# Minibinder substitutions against 2-C-methyl-D-erythritol 2,4-cyclodiphosphate synthase

The target is 2-C-methyl-D-erythritol 2,4-cyclodiphosphate synthase from Bacillota.

Target sequence: MEKYRIGFSVDIHQLSEGNGIYVGGIYIPCNKKSVAHSDGDCLLHAIAESILGALALGDLGKFFPPSDESIKGIASSKIAEFAVSKMFEQNYKINNIDCSIVLESPKLAKYMDEIKTNIAKLLFTDITNVSIKAGTNEKIGELGQGKAIQCFSTVMLVSDNK

Starting binder sequence: RLEQVRNEKRKAMSQARLAKVEAEDYVENHMNGLSEKEKEELIAEIKSIIEEILQAILAVLNELEAEVAAEEQ

All structures and effects on binding described here are computational predictions, not measurements.

## Round 1: Gln4Glu

Gln4Glu is predicted to be deleterious. Gln4, near the start of the binder's first helix, rests against target Glu2, whereas the variant cannot be placed reliably on the target. Repulsion between the glutamates may contribute, but no contacts confirm it. The starting sequence remains the working design.

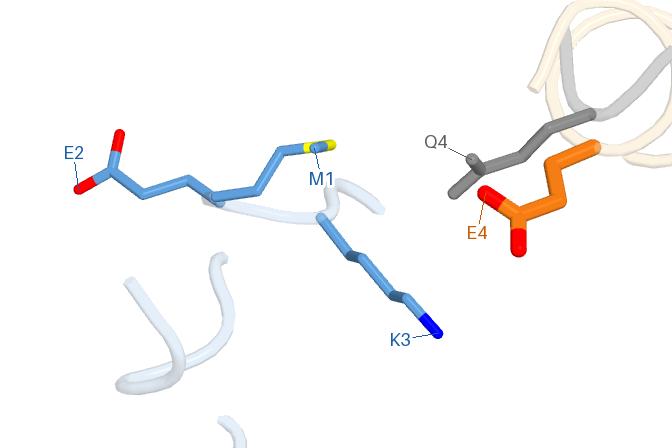
Gln4Glu near target Met1, Glu2 and Lys3, with the old side chain gray, the new one orange and target residues blue. The close-ups each come from a single predicted structure, whose polar contacts are dashed; a bond that most other predictions lack is treated as absent in the text.

## Round 2: Gln4Glu/Ala16Val/Glu28Arg

Together, these first-helix substitutions are predicted to be neutral and are not kept. Glu4 now forms a salt bridge with target Lys3, so an acid here is tolerable in some settings. Val16 only grazes target Phe8, which Ala16 packed against, while binder Ala19 gains contact with that ring. Neither residue at position 28 engages the target consistently.

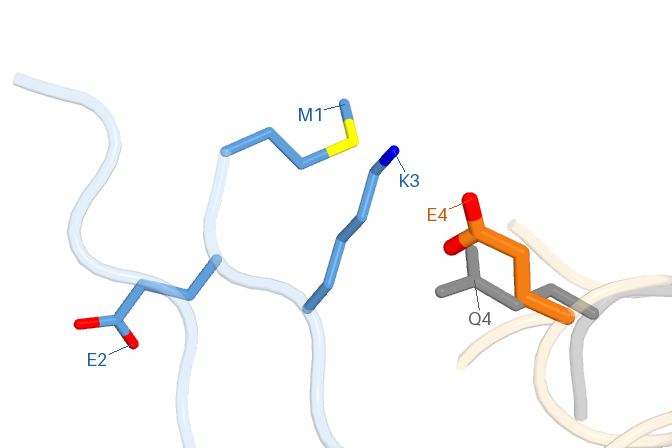
Gln4Glu with target Met1, Glu2 and Lys3.

## Round 3: Glu22Asp/Ala23Arg/Leu42Lys

This combination is predicted to be strongly deleterious and is dropped. In the working design, Glu22 lies near the target's acidic Glu49 and Asp59, Ala23 brushes target Ile12, and Leu42, in the second helix, packs against target Leu143. The variant has no dependable binding mode. Long, charged side chains may suit those two hydrophobic contacts poorly, though no single substitution can be blamed.

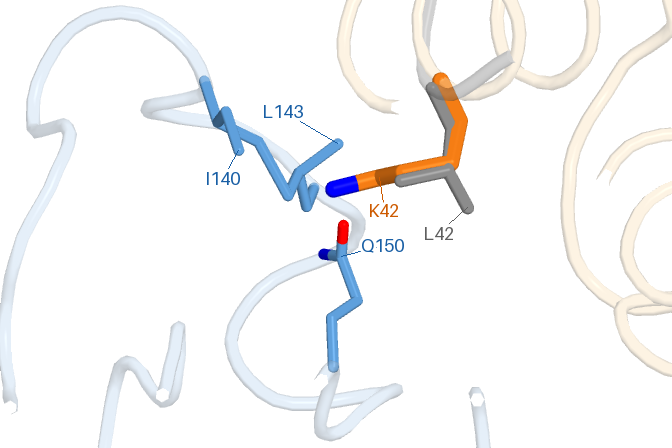
Leu42Lys overlaid on the earlier design's pose, with target Ile140, Leu143 and Gln150.

## Round 4: Leu42Ile

On its own, Leu42Ile is predicted to be deleterious, so Leu42 stays. Leucine meets Leu143 in a target loop, but with isoleucine the binder's position becomes uncertain. Isoleucine is similarly hydrophobic but branches closer to the backbone, a shape that may fit poorly among the present neighbors.

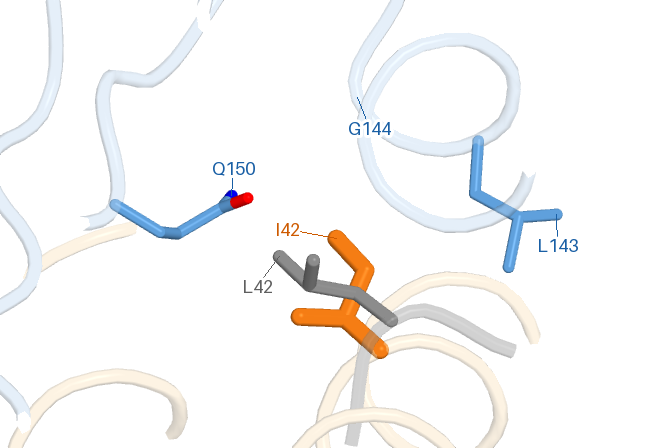
Leu42Ile beside target Leu143, Gly144 and Gln150.

## Round 5: Gln15Lys

The prediction for Gln15Lys is strongly deleterious, and it is discarded. Gln15, in the first helix, packs against target Phe8 and Gly53 and hydrogen-bonds to the backbone of both. The lysine variant finds no convincing placement. An amide can both donate and accept hydrogen bonds, while lysine only donates and brings a charge, which probably suits this site poorly.

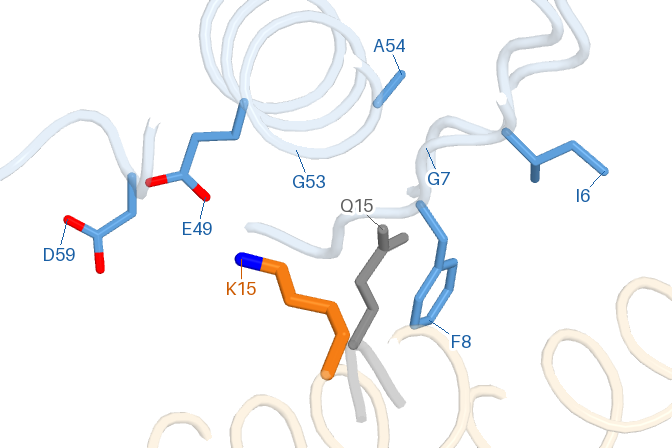
Gln15Lys among target Ile6, Gly7, Phe8, Gly53 and Ala54.

## Round 6: Glu8Gln/Ala16Trp/Glu45Asp

These three substitutions are predicted to be strongly deleterious and are set aside. Beforehand, Glu8 hydrogen-bonds to the backbone of target Ile6, Ala16 sits against target Phe8, and Glu45, in the second helix, bonds to target Asn137 and touches Ile140. Afterward, the model cannot settle on an arrangement. Lost charge at 8, added bulk at 16 or shorter reach at 45 could each contribute.

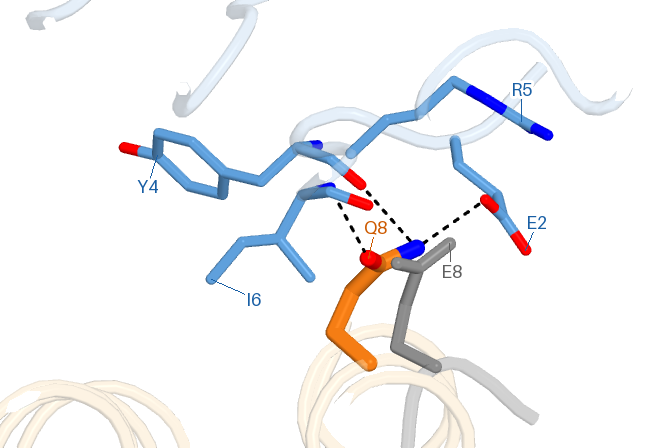
Glu8Gln near target Glu2, Tyr4, Arg5 and Ile6.

## Round 7: Glu8Lys

Glu8Lys is predicted to be strongly deleterious, leaving the working design unchanged. The glutamate accepts a backbone hydrogen bond from Ile6, in a target strand, whereas the lysine variant has no trustworthy docking. Lysine cannot accept that bond and would put positive charge near target Arg5, so either effect may be responsible.

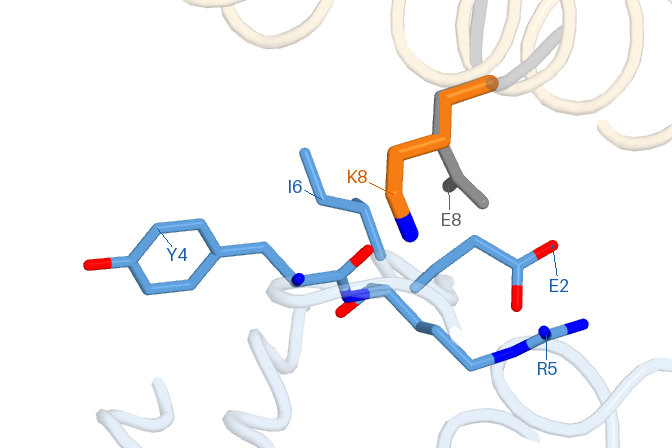
Glu8Lys overlaid on the earlier design's pose, with target Glu2, Tyr4, Arg5 and Ile6.

## Round 8: Leu42Ile/Glu45Ser/Ile50Val

This second-helix trio is predicted to be beneficial and becomes the working design. Ile42 packs against target Gly144 instead of Leu143, which binder Lys37 and Glu38 now contact. Ser45 retains the hydrogen bond to target Asn137 and the contact with Ile140, and adds a bond to Gln150. Val50 keeps target Phe8 but exchanges Val10 for Phe152. Elsewhere, binder Glu22 no longer sits close to target Glu49, and binder Tyr26 loses its contacts with target His13 and Gln14.

Smaller side chains may let the helix settle differently against the target. Since Leu42Ile alone is predicted to be deleterious, its effect seems to depend on its neighbors, and the gain belongs to the combination.

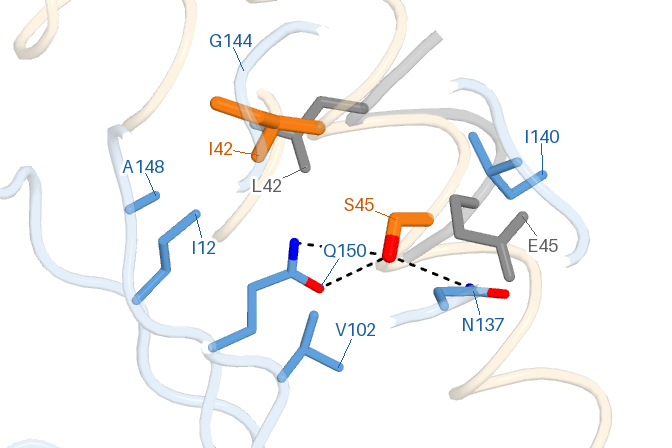
Glu45Ser and Leu42Ile with target Asn137, Ile140, Gly144, Ala148 and Gln150.

## Round 9: Val50Glu

Val50Glu is predicted to be strongly deleterious, and valine is retained. Val50 lies against target Phe8 and Phe152, while Glu50 contacts Phe8 and Val10. Binder Ile46 also loses target Gln150, and binder Glu22 again approaches target Glu49. Despite new contacts from binder Gln15 and Ile49, the likely problem is the cost of stripping water from a carboxylate on a hydrophobic sheet surface.

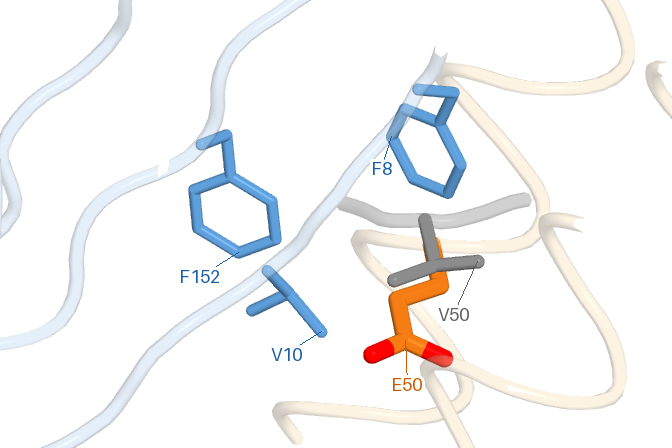
Val50Glu against target Phe8, Val10 and Phe152.

## Round 10: Tyr26Phe

Removing a hydroxyl with Tyr26Phe is predicted to be beneficial, and the substitution is carried forward. Tyr26, late in the first helix, packs against target Ile12, which Phe26 only skims. The gains lie elsewhere: the backbones of binder loop residues Asn32 and Gly33 hydrogen-bond to target Gln14, and binder Glu41 bonds to the backbone of target Glu142. Having lost its own bond to Gln14 in round 8, tyrosine may have been hindering the loop's approach.

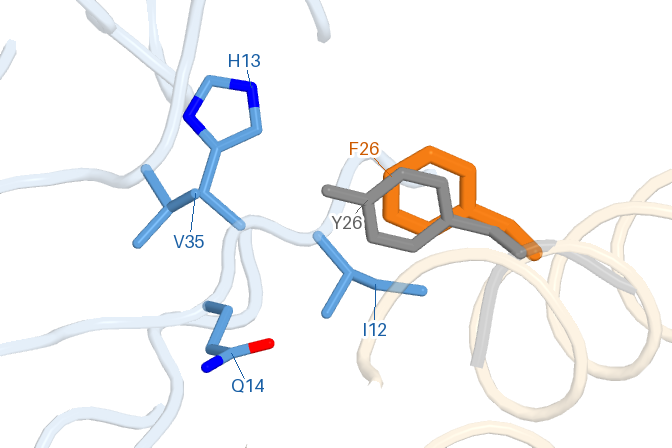
Tyr26Phe near target Ile12, His13, Gln14 and Val35.

## Round 11: Ile49Thr

Ile49Thr is predicted to be deleterious and is not adopted. Both side chains pack from the second helix onto target Phe152, but threonine is smaller and more polar, so it probably covers the ring less well. The binder loop also loses its bonds to target Gln14, and Ser45 its packing against target Asn137, although Gln15 gains a bond to the backbone of target Phe8.

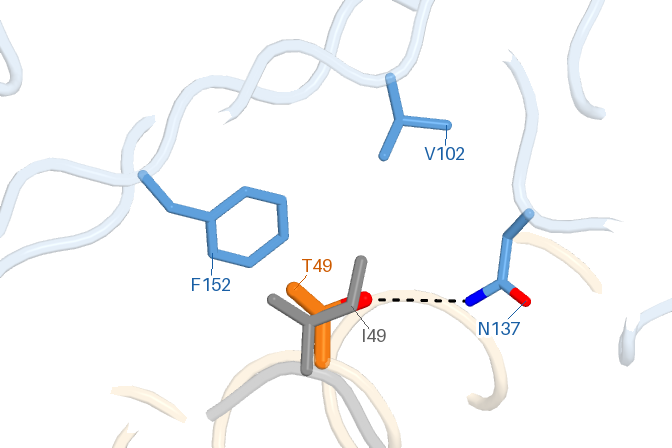
Ile49Thr with target Val102, Asn137 and Phe152.

## Round 12: Ala23Trp

A strongly deleterious effect is predicted for Ala23Trp, so alanine stays. Ala23 makes only glancing contact with target Val10. Trp23 packs against target Val10, Asp11 and Ile12 and hydrogen-bonds to the Val10 backbone, but binder Met31, Asn32 and Gly33 all lose target Gln14. The large ring may prop the first helix away from the sheet, gaining local contacts at the loop's expense.

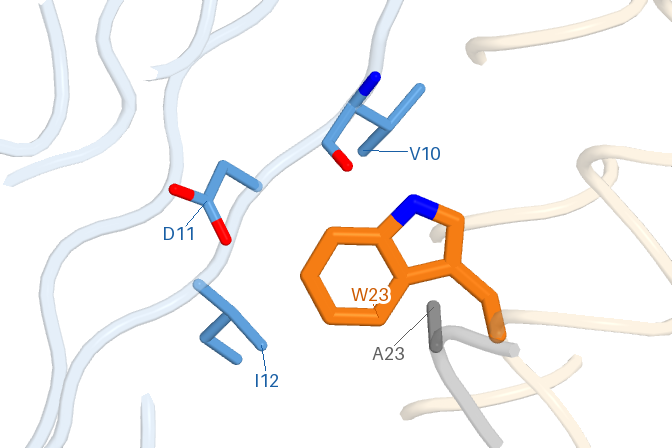
Ala23Trp against target Val10, Asp11 and Ile12.

## Round 13: Gln15Tyr/Glu41Arg/Ala69Glu

This set is predicted to be strongly deleterious and is dropped. In the working design, Gln15 bonds to the backbone of target Gly53, while Glu41 lies along the target's Gly141–Leu143 loop, bonding to the backbone of Glu142 and Leu143. Ala69, near the binder's end, has no lasting target contact. The variant's placement is unresolved. Disrupted backbone hydrogen bonding at 15 or 41 is a plausible cause, but the effects cannot be separated.

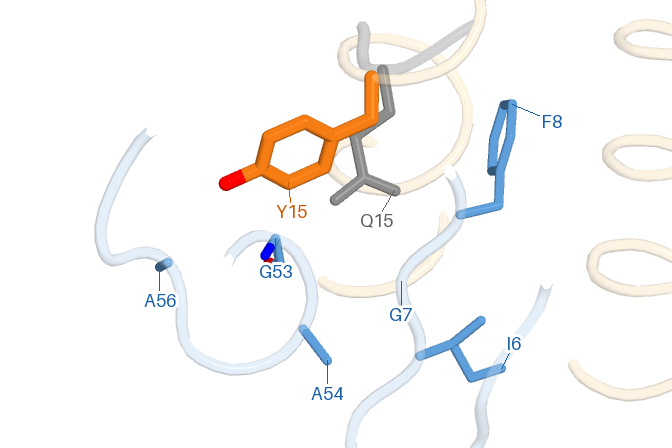
Gln15Tyr overlaid on the earlier design's pose, with target Ile6, Gly7, Phe8, Gly53 and Ala54.

## Round 14: Val50Ile

Restoring isoleucine with Val50Ile is predicted to be neutral, and the working design keeps valine. Val50 touches target Phe8 and Phe152, and Ile50 only Phe8. Either branched hydrophobic residue appears to serve, which suggests that Ile50Val was not the main source of the gain in round 8.

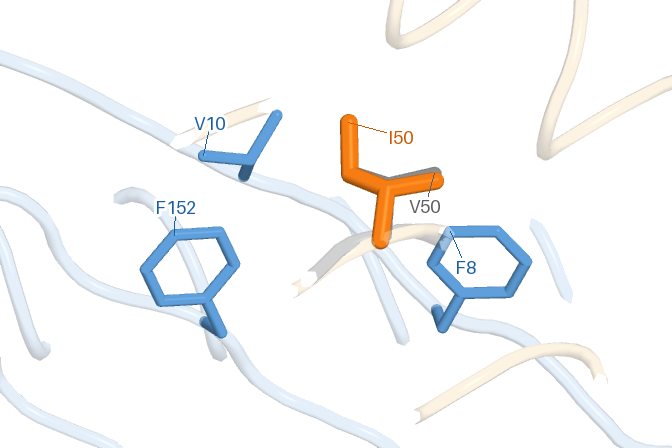
Val50Ile with target Phe8, Val10 and Phe152.

## Round 15: Ala16Val

Ala16Val is predicted to be beneficial and joins the working design. Ala16 by now scarcely reaches target Phe8, and valine's two extra carbons appear to close the gap. Binder Gln15 trades its bond to target Gly53 for bonds to the backbones of Ile6 and Phe8, and binder Glu8 gains packing against target Arg5. Binder Gln4 and Lys11 lose contacts with target Glu2 and Ala54, respectively. The same substitution is part of the neutral set in round 2, where both the background and the accompanying substitutions differ.

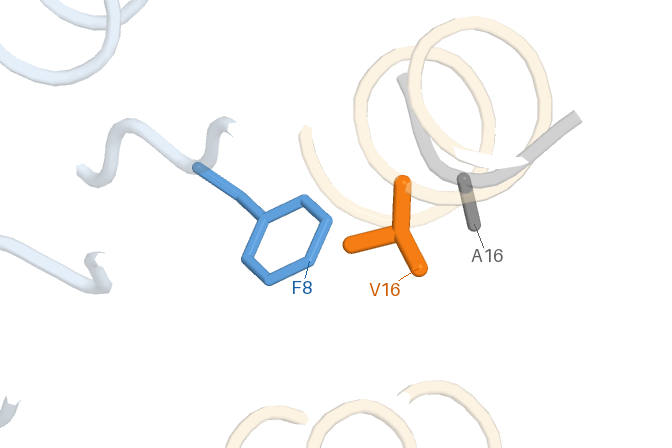
Ala16Val beside target Phe8.

## Round 16: Lys37Asn

Lys37Asn is predicted to be neutral and is not kept. Lys37, early in the second helix, leans on target Leu143, whereas the shorter asparagine makes no persistent contact. Binder Ser45 also loses its packing against target Ile140. Neither contact appears essential.

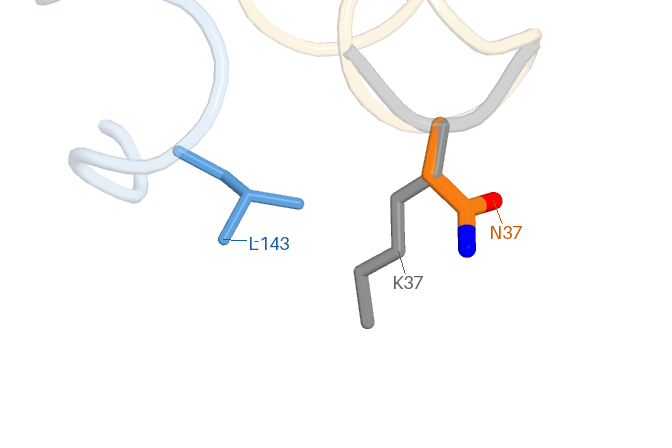
Lys37Asn near target Leu143.

## Final design: Ala16Val/Tyr26Phe/Leu42Ile/Glu45Ser/Ile50Val

The best design overall combines rounds 8, 10 and 15. It is predicted to be a large improvement on the start, with a confidently modelled interface.

Final binder sequence: RLEQVRNEKRKAMSQVRLAKVEAEDFVENHMNGLSEKEKEEIIASIKSIVEEILQAILAVLNELEAEVAAEEQ

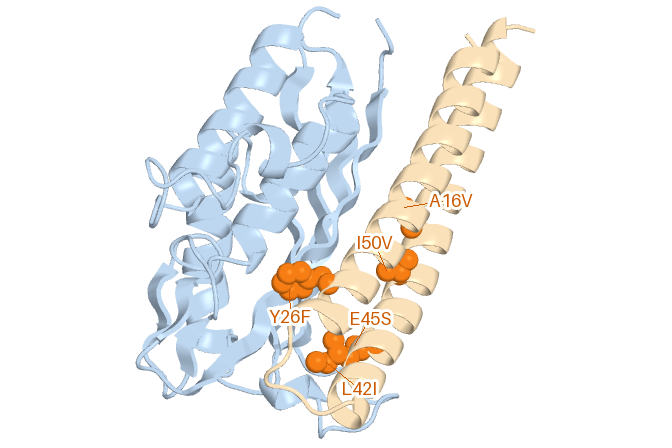
The final complex, with the target pale blue, the binder pale orange and side chains that differ from the start as orange spheres.

## What the target wants from a binder

The predictions favor hydrophobic side chains of modest size over the target's sheet. Binder Val16, Ala19 and Ile53 cover target Phe8, while Ile49, Val50 and Ile53 cover Phe152. Binder Ala23 meets target Val10, and Val27, Met31 and Ile46 meet Ile12. Binder Ile57 and Leu61 extend this surface to target Ile6, although they are untested by substitution. Position 50 accepts valine or isoleucine, and position 26 favors phenylalanine over tyrosine in the background tested.

Around this core, the predictions favor polar groups that can pair with the target's backbone: Glu8 and Gln15 along the Ile6–Phe8 strand, and Glu41 at Leu143 and Gly144. Binder Ser45 bonds to target Asn137 and Gln150, and its support comes from a combination that includes Ile42. Position 37 is more forgiving.

The predictions disfavor lysine at 8 or 15, a carboxylate at 50, threonine at 49 and tryptophan at 23. They also argue against adding bulk merely to gain local contacts, which can come at the cost of contacts elsewhere.